# Designing a minibinder for aphid aralkylamine N-acetyltransferase

A methionine on the first strand of the target, aralkylamine N-acetyltransferase from aphids (Aphididae), meets an 89-residue minibinder in two ways: its backbone pairs with one binder strand while its side chain rests against another. All structures and outcomes here are computed, and statements about binding reflect predicted interface quality, untested by experiment.

Target sequence: MTFMAVSQTGDIMGVILNNIMHRDDEEEDEEDDETCNDNLKFKDIVVLLDKIKREANVFAQYKNVNRILEIKIVTVNEAYRGQGVCKALIDKTKEYALEMGCQMIYVECTSHYSAKAVERLGFQCIYSLAYNDYVNEHGEMVFKTQSPHRGAKVFVLPL

Starting binder: QKLKLVLLSLSVSKDPKEIEKANKYLNPSGKSPREKVDEMIELMRKNAKKNDPVMLYRVEKFKKEVEEKLKALGPGAKIFFDPVDVRDN

Each design is made from the current lead, initially the starting binder, and compared with it. Residues belong to the binder unless marked as the target's.

## The paired strand and neighbouring helices

Design 1 carries L5Y, L10M, E39D and R87Y. On the first strand, L5 touches target M13 and L10 pairs with target T2. E39 meets target I12, and R87 grazes target A88. Would ordering this design be expected to give a better binder?

Result: No, an equivalent one is predicted, and the lead stays. Both tyrosines settle against target A88, but V84 loses its backbone hydrogen bond to target K92, possibly offsetting the gain.

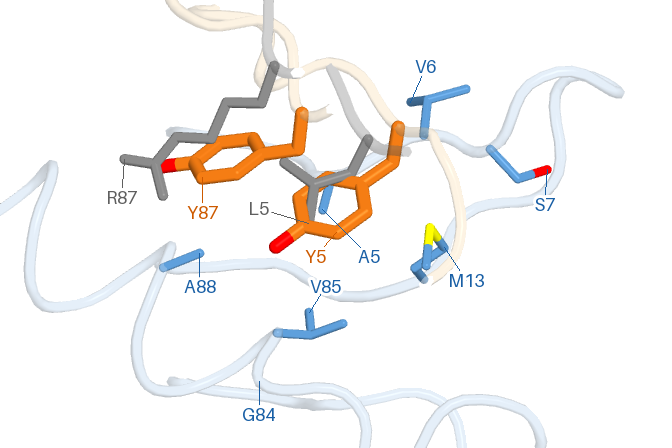
L5Y and R87Y near target M13 and A88, with old side chains gray, new ones orange and target residues blue. These views use one predicted model apiece and draw its polar contacts as dashes; the description keeps to bonds found in a majority of the models.

Design 2 carries L8W, K36M, E39A and M40A. L8 lies against target V6. On the second helix, K36 hydrogen-bonds to the backbone of target G10, E39 touches target I12, and M40 contacts target T2 and V15. Is predicted binding lower or higher?

Result: Neither; it is essentially the same, and nothing is kept. W8 preserves the strand pairing and M36 finds target M4 and V6, perhaps compensating for alanines that hardly reach the target.

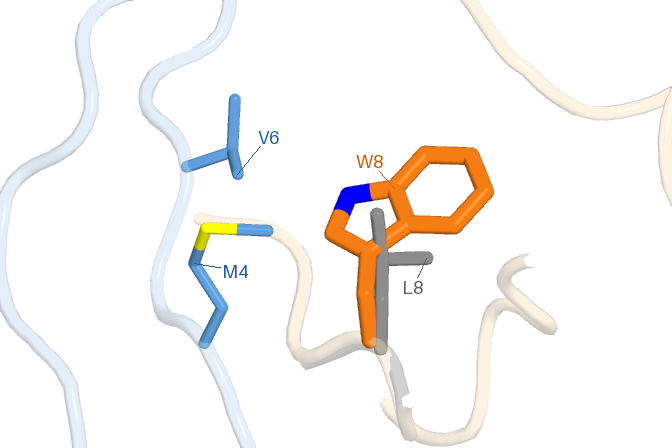
L8W beside target M4 and V6.

Design 3 carries M40W, R58Y, V59N and V84D. M40 touches target T2 and V15. On the third helix, R58 forms a salt bridge with target E108 and V59 skims target I73. V84 meets target F3 and K92. Claim: this is a better predicted binder than the current lead. Agree or disagree?

Result: Disagree; it is predicted to bind far worse. D84 gains a salt bridge to target K92, but Y58 retains only target L49. Losing the charge pair with target E108 is a plausible cause, as is the bulk of W40.

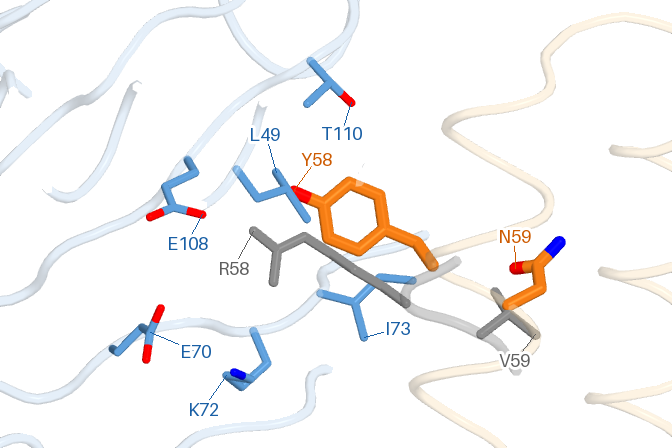
R58Y and V59N near target L49, I73 and E108.

Design 4 carries E39Q, L43E, E60I and D85L. E39 touches target I12, L43 spans target I12, T75 and N77, and E60 meets target F42. D85 has no steady partner. Is any binding benefit predicted?

Result: No predicted benefit and no harm, so the lead stands. E43 keeps only target I12, while Q39 and I60 retain their partners, suggesting some tolerance at these positions.

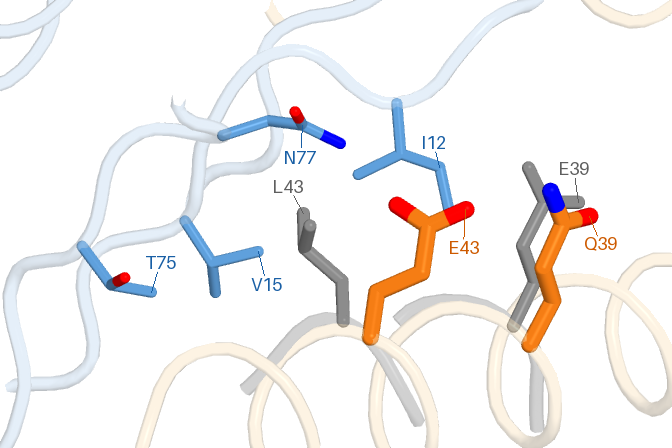
L43E and E39Q near target I12, T75 and N77.

## Both faces of the first strand

Design 5 carries L5Y and L8W. L5 touches target M13, while L8 pairs with the backbone of target M4 and leans on target V6. True or false: these mutations strengthen predicted binding?

Result: True, predicted binding improves, and this becomes the current lead. Y5 extends to target A5 and A88, and W8 keeps the leucine's partners. The rings may cover more nonpolar surface. Each appeared earlier among other mutations without a gain, so neither earns sole credit.

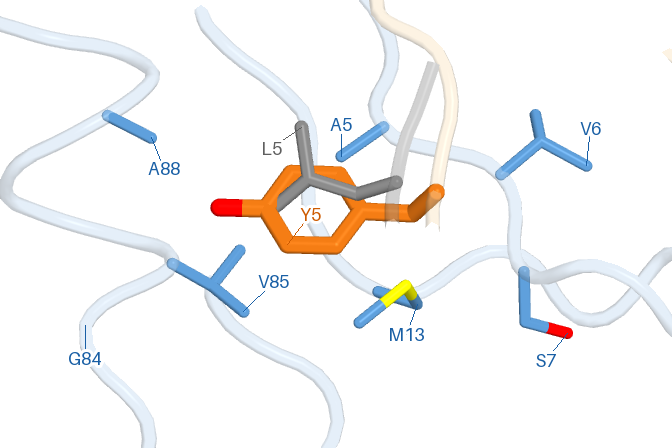
L5Y near target A5, M13 and A88.

Design 6 carries L7I, S9R, S29G and R87Y. L7 touches target A5 and K92, while S9, S29 and R87 meet target F3, G10 and A88, respectively. Suppose these mutations are present: is a poorer binder predicted?

Result: No, a better one is predicted, and it becomes the current lead. I7 contacts target F3, A88 and K92, R9 adds target M1, and Y87 stays on target A88. G29 makes little contact, but W8 and P28 now press against target M4. Fuller packing around the paired strands probably helps.

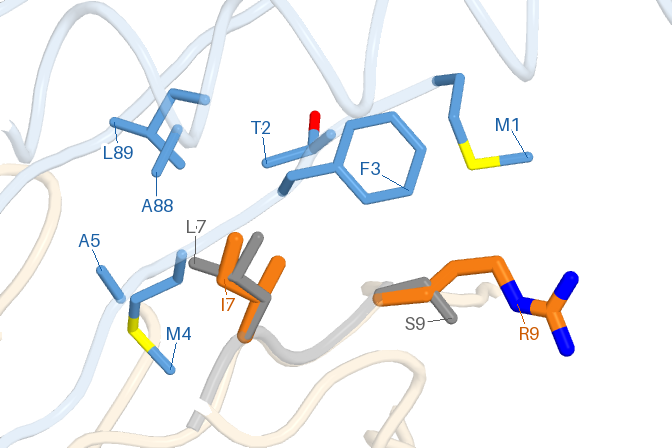
L7I and S9R near target M1, F3 and A88.

## The helices and flanking loops

Design 7 carries L43M and F62Y. L43 touches target I12 and N77, and F62 rests on target L17. Would ordering this design be expected to improve on the current lead?

Result: No, predicted binding is equivalent, and neither mutation is kept. M43 adds target G14, V15 and T75, and Y62 hydrogen-bonds to target T2. Losses elsewhere, including W8's packing against target M4, may cancel these gains.

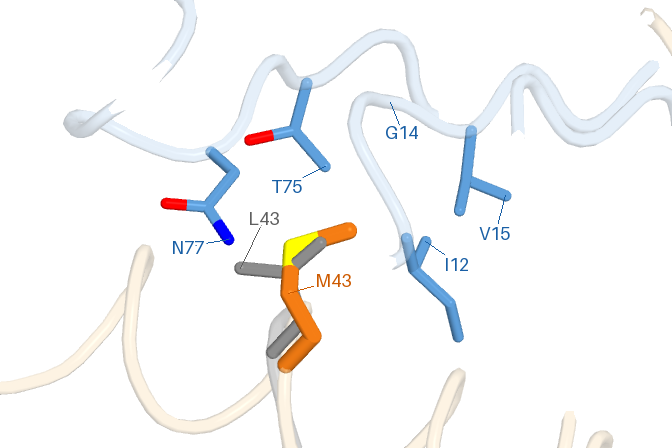
L43M among target I12, V15, T75 and N77.

Design 8 carries L3T, L10M, K36M and N51D. Loop residues L3 and N51 touch target M13 and R150, respectively. L10 pairs with target T2, and K36 contacts target M4, G10 and I12. Is predicted binding lower or higher?

Result: Predicted binding is higher, making this the current lead. T3 hydrogen-bonds to target Q83 and touches target Y80, while D51 forms a salt bridge with target R150. M10 and M36 preserve the earlier packing, and K4 pairs with the backbone of target Q8. The new polar contacts may secure both loops, though no mutation is tested alone.

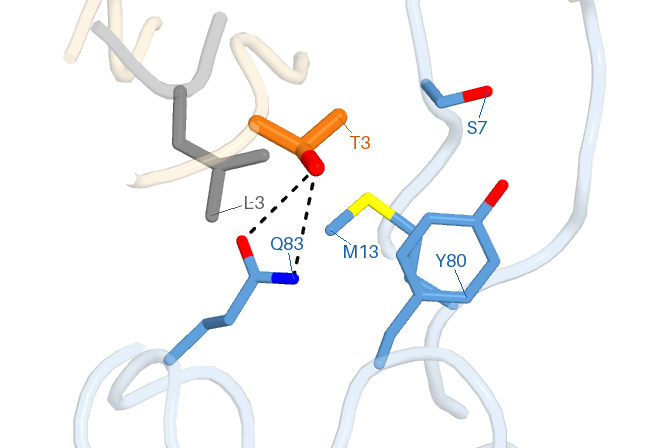
L3T near target M13, Y80 and Q83.

## The two binder strands

Design 9 carries V59T and D85E. V59 grazes target I73, and D85, on the second strand, forms a salt bridge with target K92 near the like-charged target E95. Claim: predicted binding beats the current lead's. Agree or disagree?

Result: Disagree; it is predicted to be about equal, and the lead stays. Both new residues repeat the old contacts, probably because T59 preserves shape and E85 preserves charge.

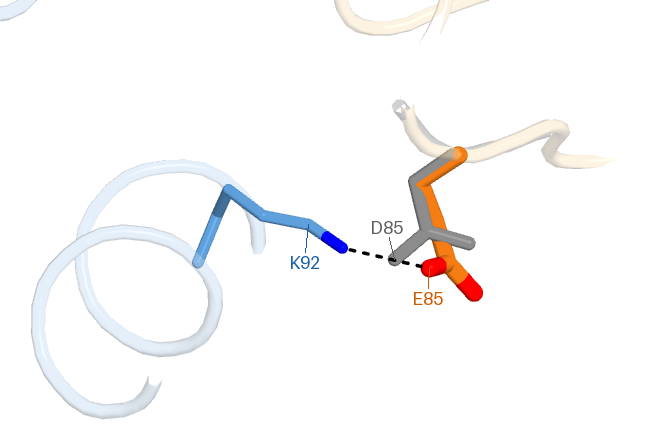
D85E beside target K92.

Design 10 carries V6L, W8Y, L56K and F81I. Binder V6 pairs with target V6, W8 covers target M4 and V6, L56 brushes target F42, and F81 touches target M4. Is there any predicted benefit?

Result: None; the set is a predicted liability. Backbone pairing survives at positions 6 and 8, but Y8 and I81 both draw away from the side chain of target M4. Uncovering that methionine may be the cost, along with T3's lost contacts.

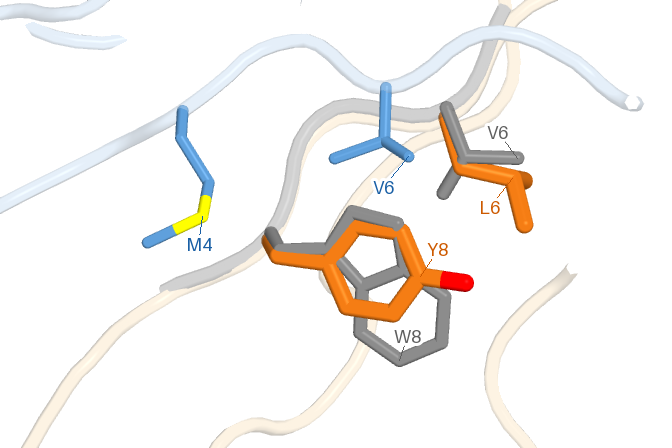
W8Y and V6L beside target M4 and V6.

Design 11 carries W8G and K61Q. W8 lies over target M4 and V6, and K61 touches target E30. True or false: this pair strengthens modelled binding?

Result: False; modelled binding gets much weaker. G8 keeps only the backbone hydrogen bond, and Q61 bonds to target D33. Glycine removes the ring's packing and tends to destabilize strands, making it the likelier cause, though K61Q may contribute.

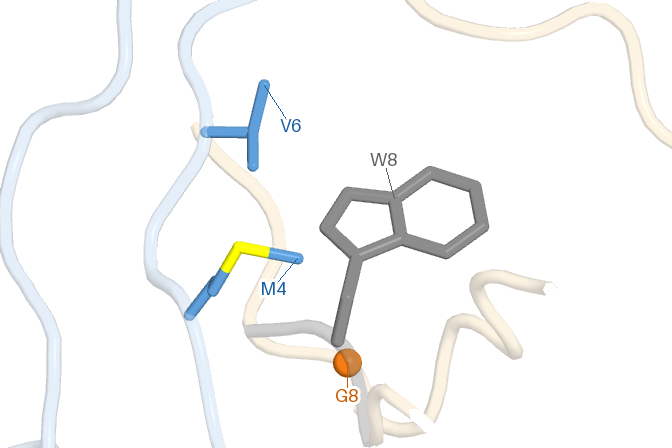
W8G beside target M4 and V6.

## The third helix and the loop before it

Design 12 carries M40K, D52N, R58Q and Y87F. M40 touches target T2 and V15, D52 hydrogen-bonds to target T110, R58 pairs with target E108, and Y87 meets target A88. Suppose these changes are made: is the binder expected to be poorer?

Result: Yes, a far poorer one is predicted. N52 keeps the hydrogen bond and F87 the packing, but neutral Q58 loses the salt bridge, and K40 brings a charge beside nonpolar target V15. Either could explain much of the decline.

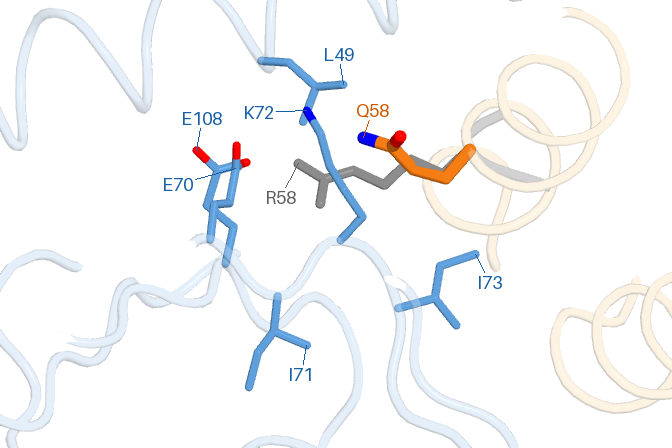
R58Q near target K72, I73 and E108.

Design 13 carries Y5F, L43E, M44F and D52L. Y5 touches target A5, M13, V85 and A88, and L43 meets target I12 and N77. M44 contacts target V15, L17 and I73, and D52 bonds to target T110. Would ordering it give a better predicted binder?

Result: No, a much worse one is predicted. F5 keeps the tyrosine's partners, yet nearby T3 loses contacts. E43 leaves target I12, F44 leaves target L17, and L52 trades its hydrogen bond for target I45, Y131 and F143. The new nonpolar contacts apparently cannot repay these losses.

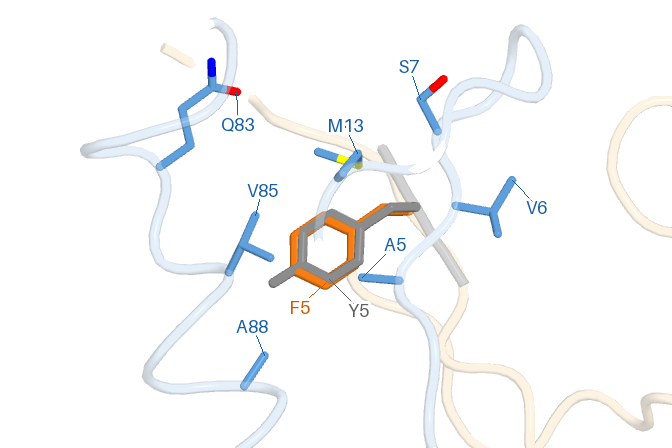
Y5F near target A5, M13, V85 and A88.

Design 14 carries Y5Q, D52Y, Y57L and F81W. Y5 occupies the patch around target M13, D52 bonds to target T110, and F81 touches target M4. Y57 lies along target helix residues F42, I45, V46 and L49. Is computed binding lower or higher?

Result: Computed binding is far lower. Q5 keeps only target M13, and L57 loses target V46 and L49. Removing these rings probably outweighs Y52's new hydrogen bond to target T145 and W81's reach to target T2.

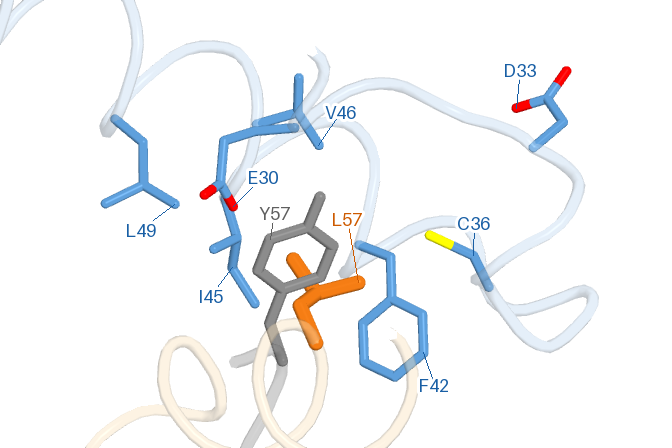
Y57L near target F42, I45, V46 and L49.

## The face of the target's sheet

Design 15 carries M36F, L43N, N47S and F81Y. M36 and F81 touch target M4, L43 meets target I12 and N77, and N47 hydrogen-bonds to target T75 and V76. Claim: this design is expected to bind better than the current lead. Agree or disagree?

Result: Disagree; it is predicted to bind worse. F36 adds target V6 and Y81 stays on target M4, but N43 nearly loses contact and the shorter S47 misses the backbone of target V76. A looser second helix may be responsible.

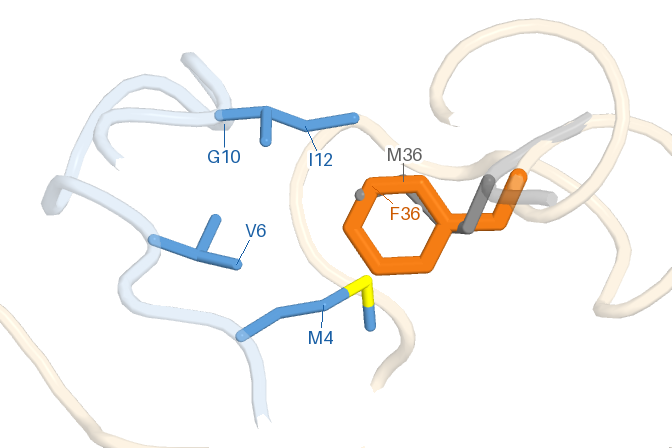
M36F near target M4, V6 and I12.

Design 16 carries Y5I and M40Y. Y5 contacts target A5, M13, V85 and A88, and M40 sits against target T2 and V15. Is any binding benefit expected?

Result: None; the pair is a large predicted liability. Both new residues keep the old partners, so their own contacts do not explain the drop. T3 loses its packing and its backbone bond to target Q83, hinting at an indirect effect.

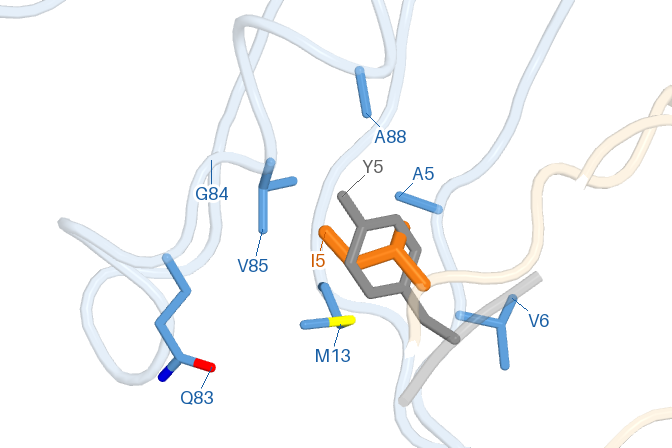
Y5I near target A5, M13, V85 and A88.

Design 17 carries V6A, L43R, R58L and F81M. Binder V6 pairs with target V6, L43 touches target I12 and N77, R58 bonds to target K72 and E108, and F81 meets target M4. True or false: these mutations strengthen predicted binding?

Result: False; predicted binding gets weaker. A6 and M81 keep their partners, but R43 leaves target I12 and L58 retains only target I73. The missing salt bridge is again a likely contributor.

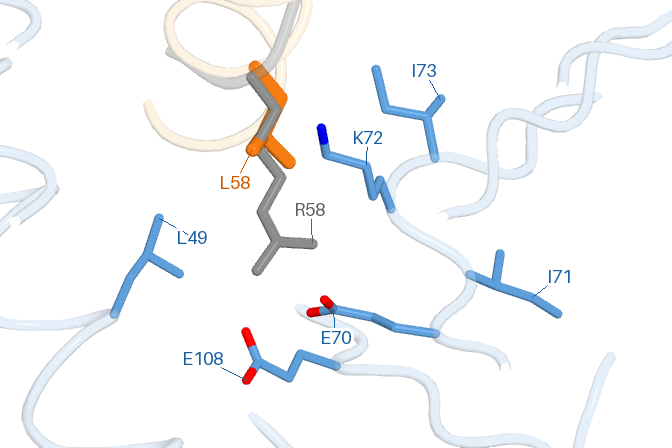
R58L near target K72, I73 and E108.

## The whole interface

Design 8 is the best overall, with a confidently modelled interface and far better predicted binding than the start. It accumulates L3T, L5Y, L7I, L8W, S9R, L10M, S29G, K36M, N51D and R87Y.

Final binder: QKTKYVIWRMSVSKDPKEIEKANKYLNPGGKSPREMVDEMIELMRKNAKKDDPVMLYRVEKFKKEVEEKLKALGPGAKIFFDPVDVYDN

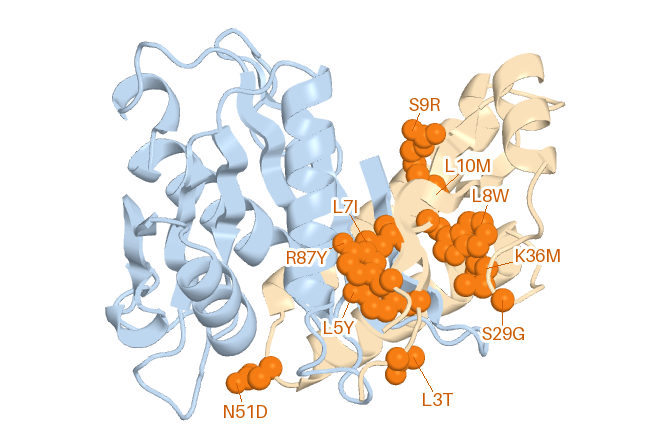
The final complex, with the target pale blue, the binder pale orange and side chains that differ from the start as orange spheres.

The predictions favor a binder strand paired with target T2, M4 and V6 and well packed on both faces: tyrosine at 5 against target M13 and A88, isoleucine at 7 against target F3, and tryptophan at 8, alongside F81, over target M4. On the helices, they favor flexible nonpolar methionines at 40 and 44 against the target's sheet, and an aromatic ring at 57 along its helix.

Around this packing they favor matched polar partners: T3 with target Q83, N47 with target T75 and V76, D51 with target R150, D52 with target T110, and R58 with target E108. Positions 39, 60 and 85 appear tolerant.

Because mutations come in groups, individual roles remain inferences. Still, the predictions argue against shrinking W8, replacing Y5, or putting a bulky or charged residue at 40, and every design that replaces D52 or R58 is predicted to bind worse.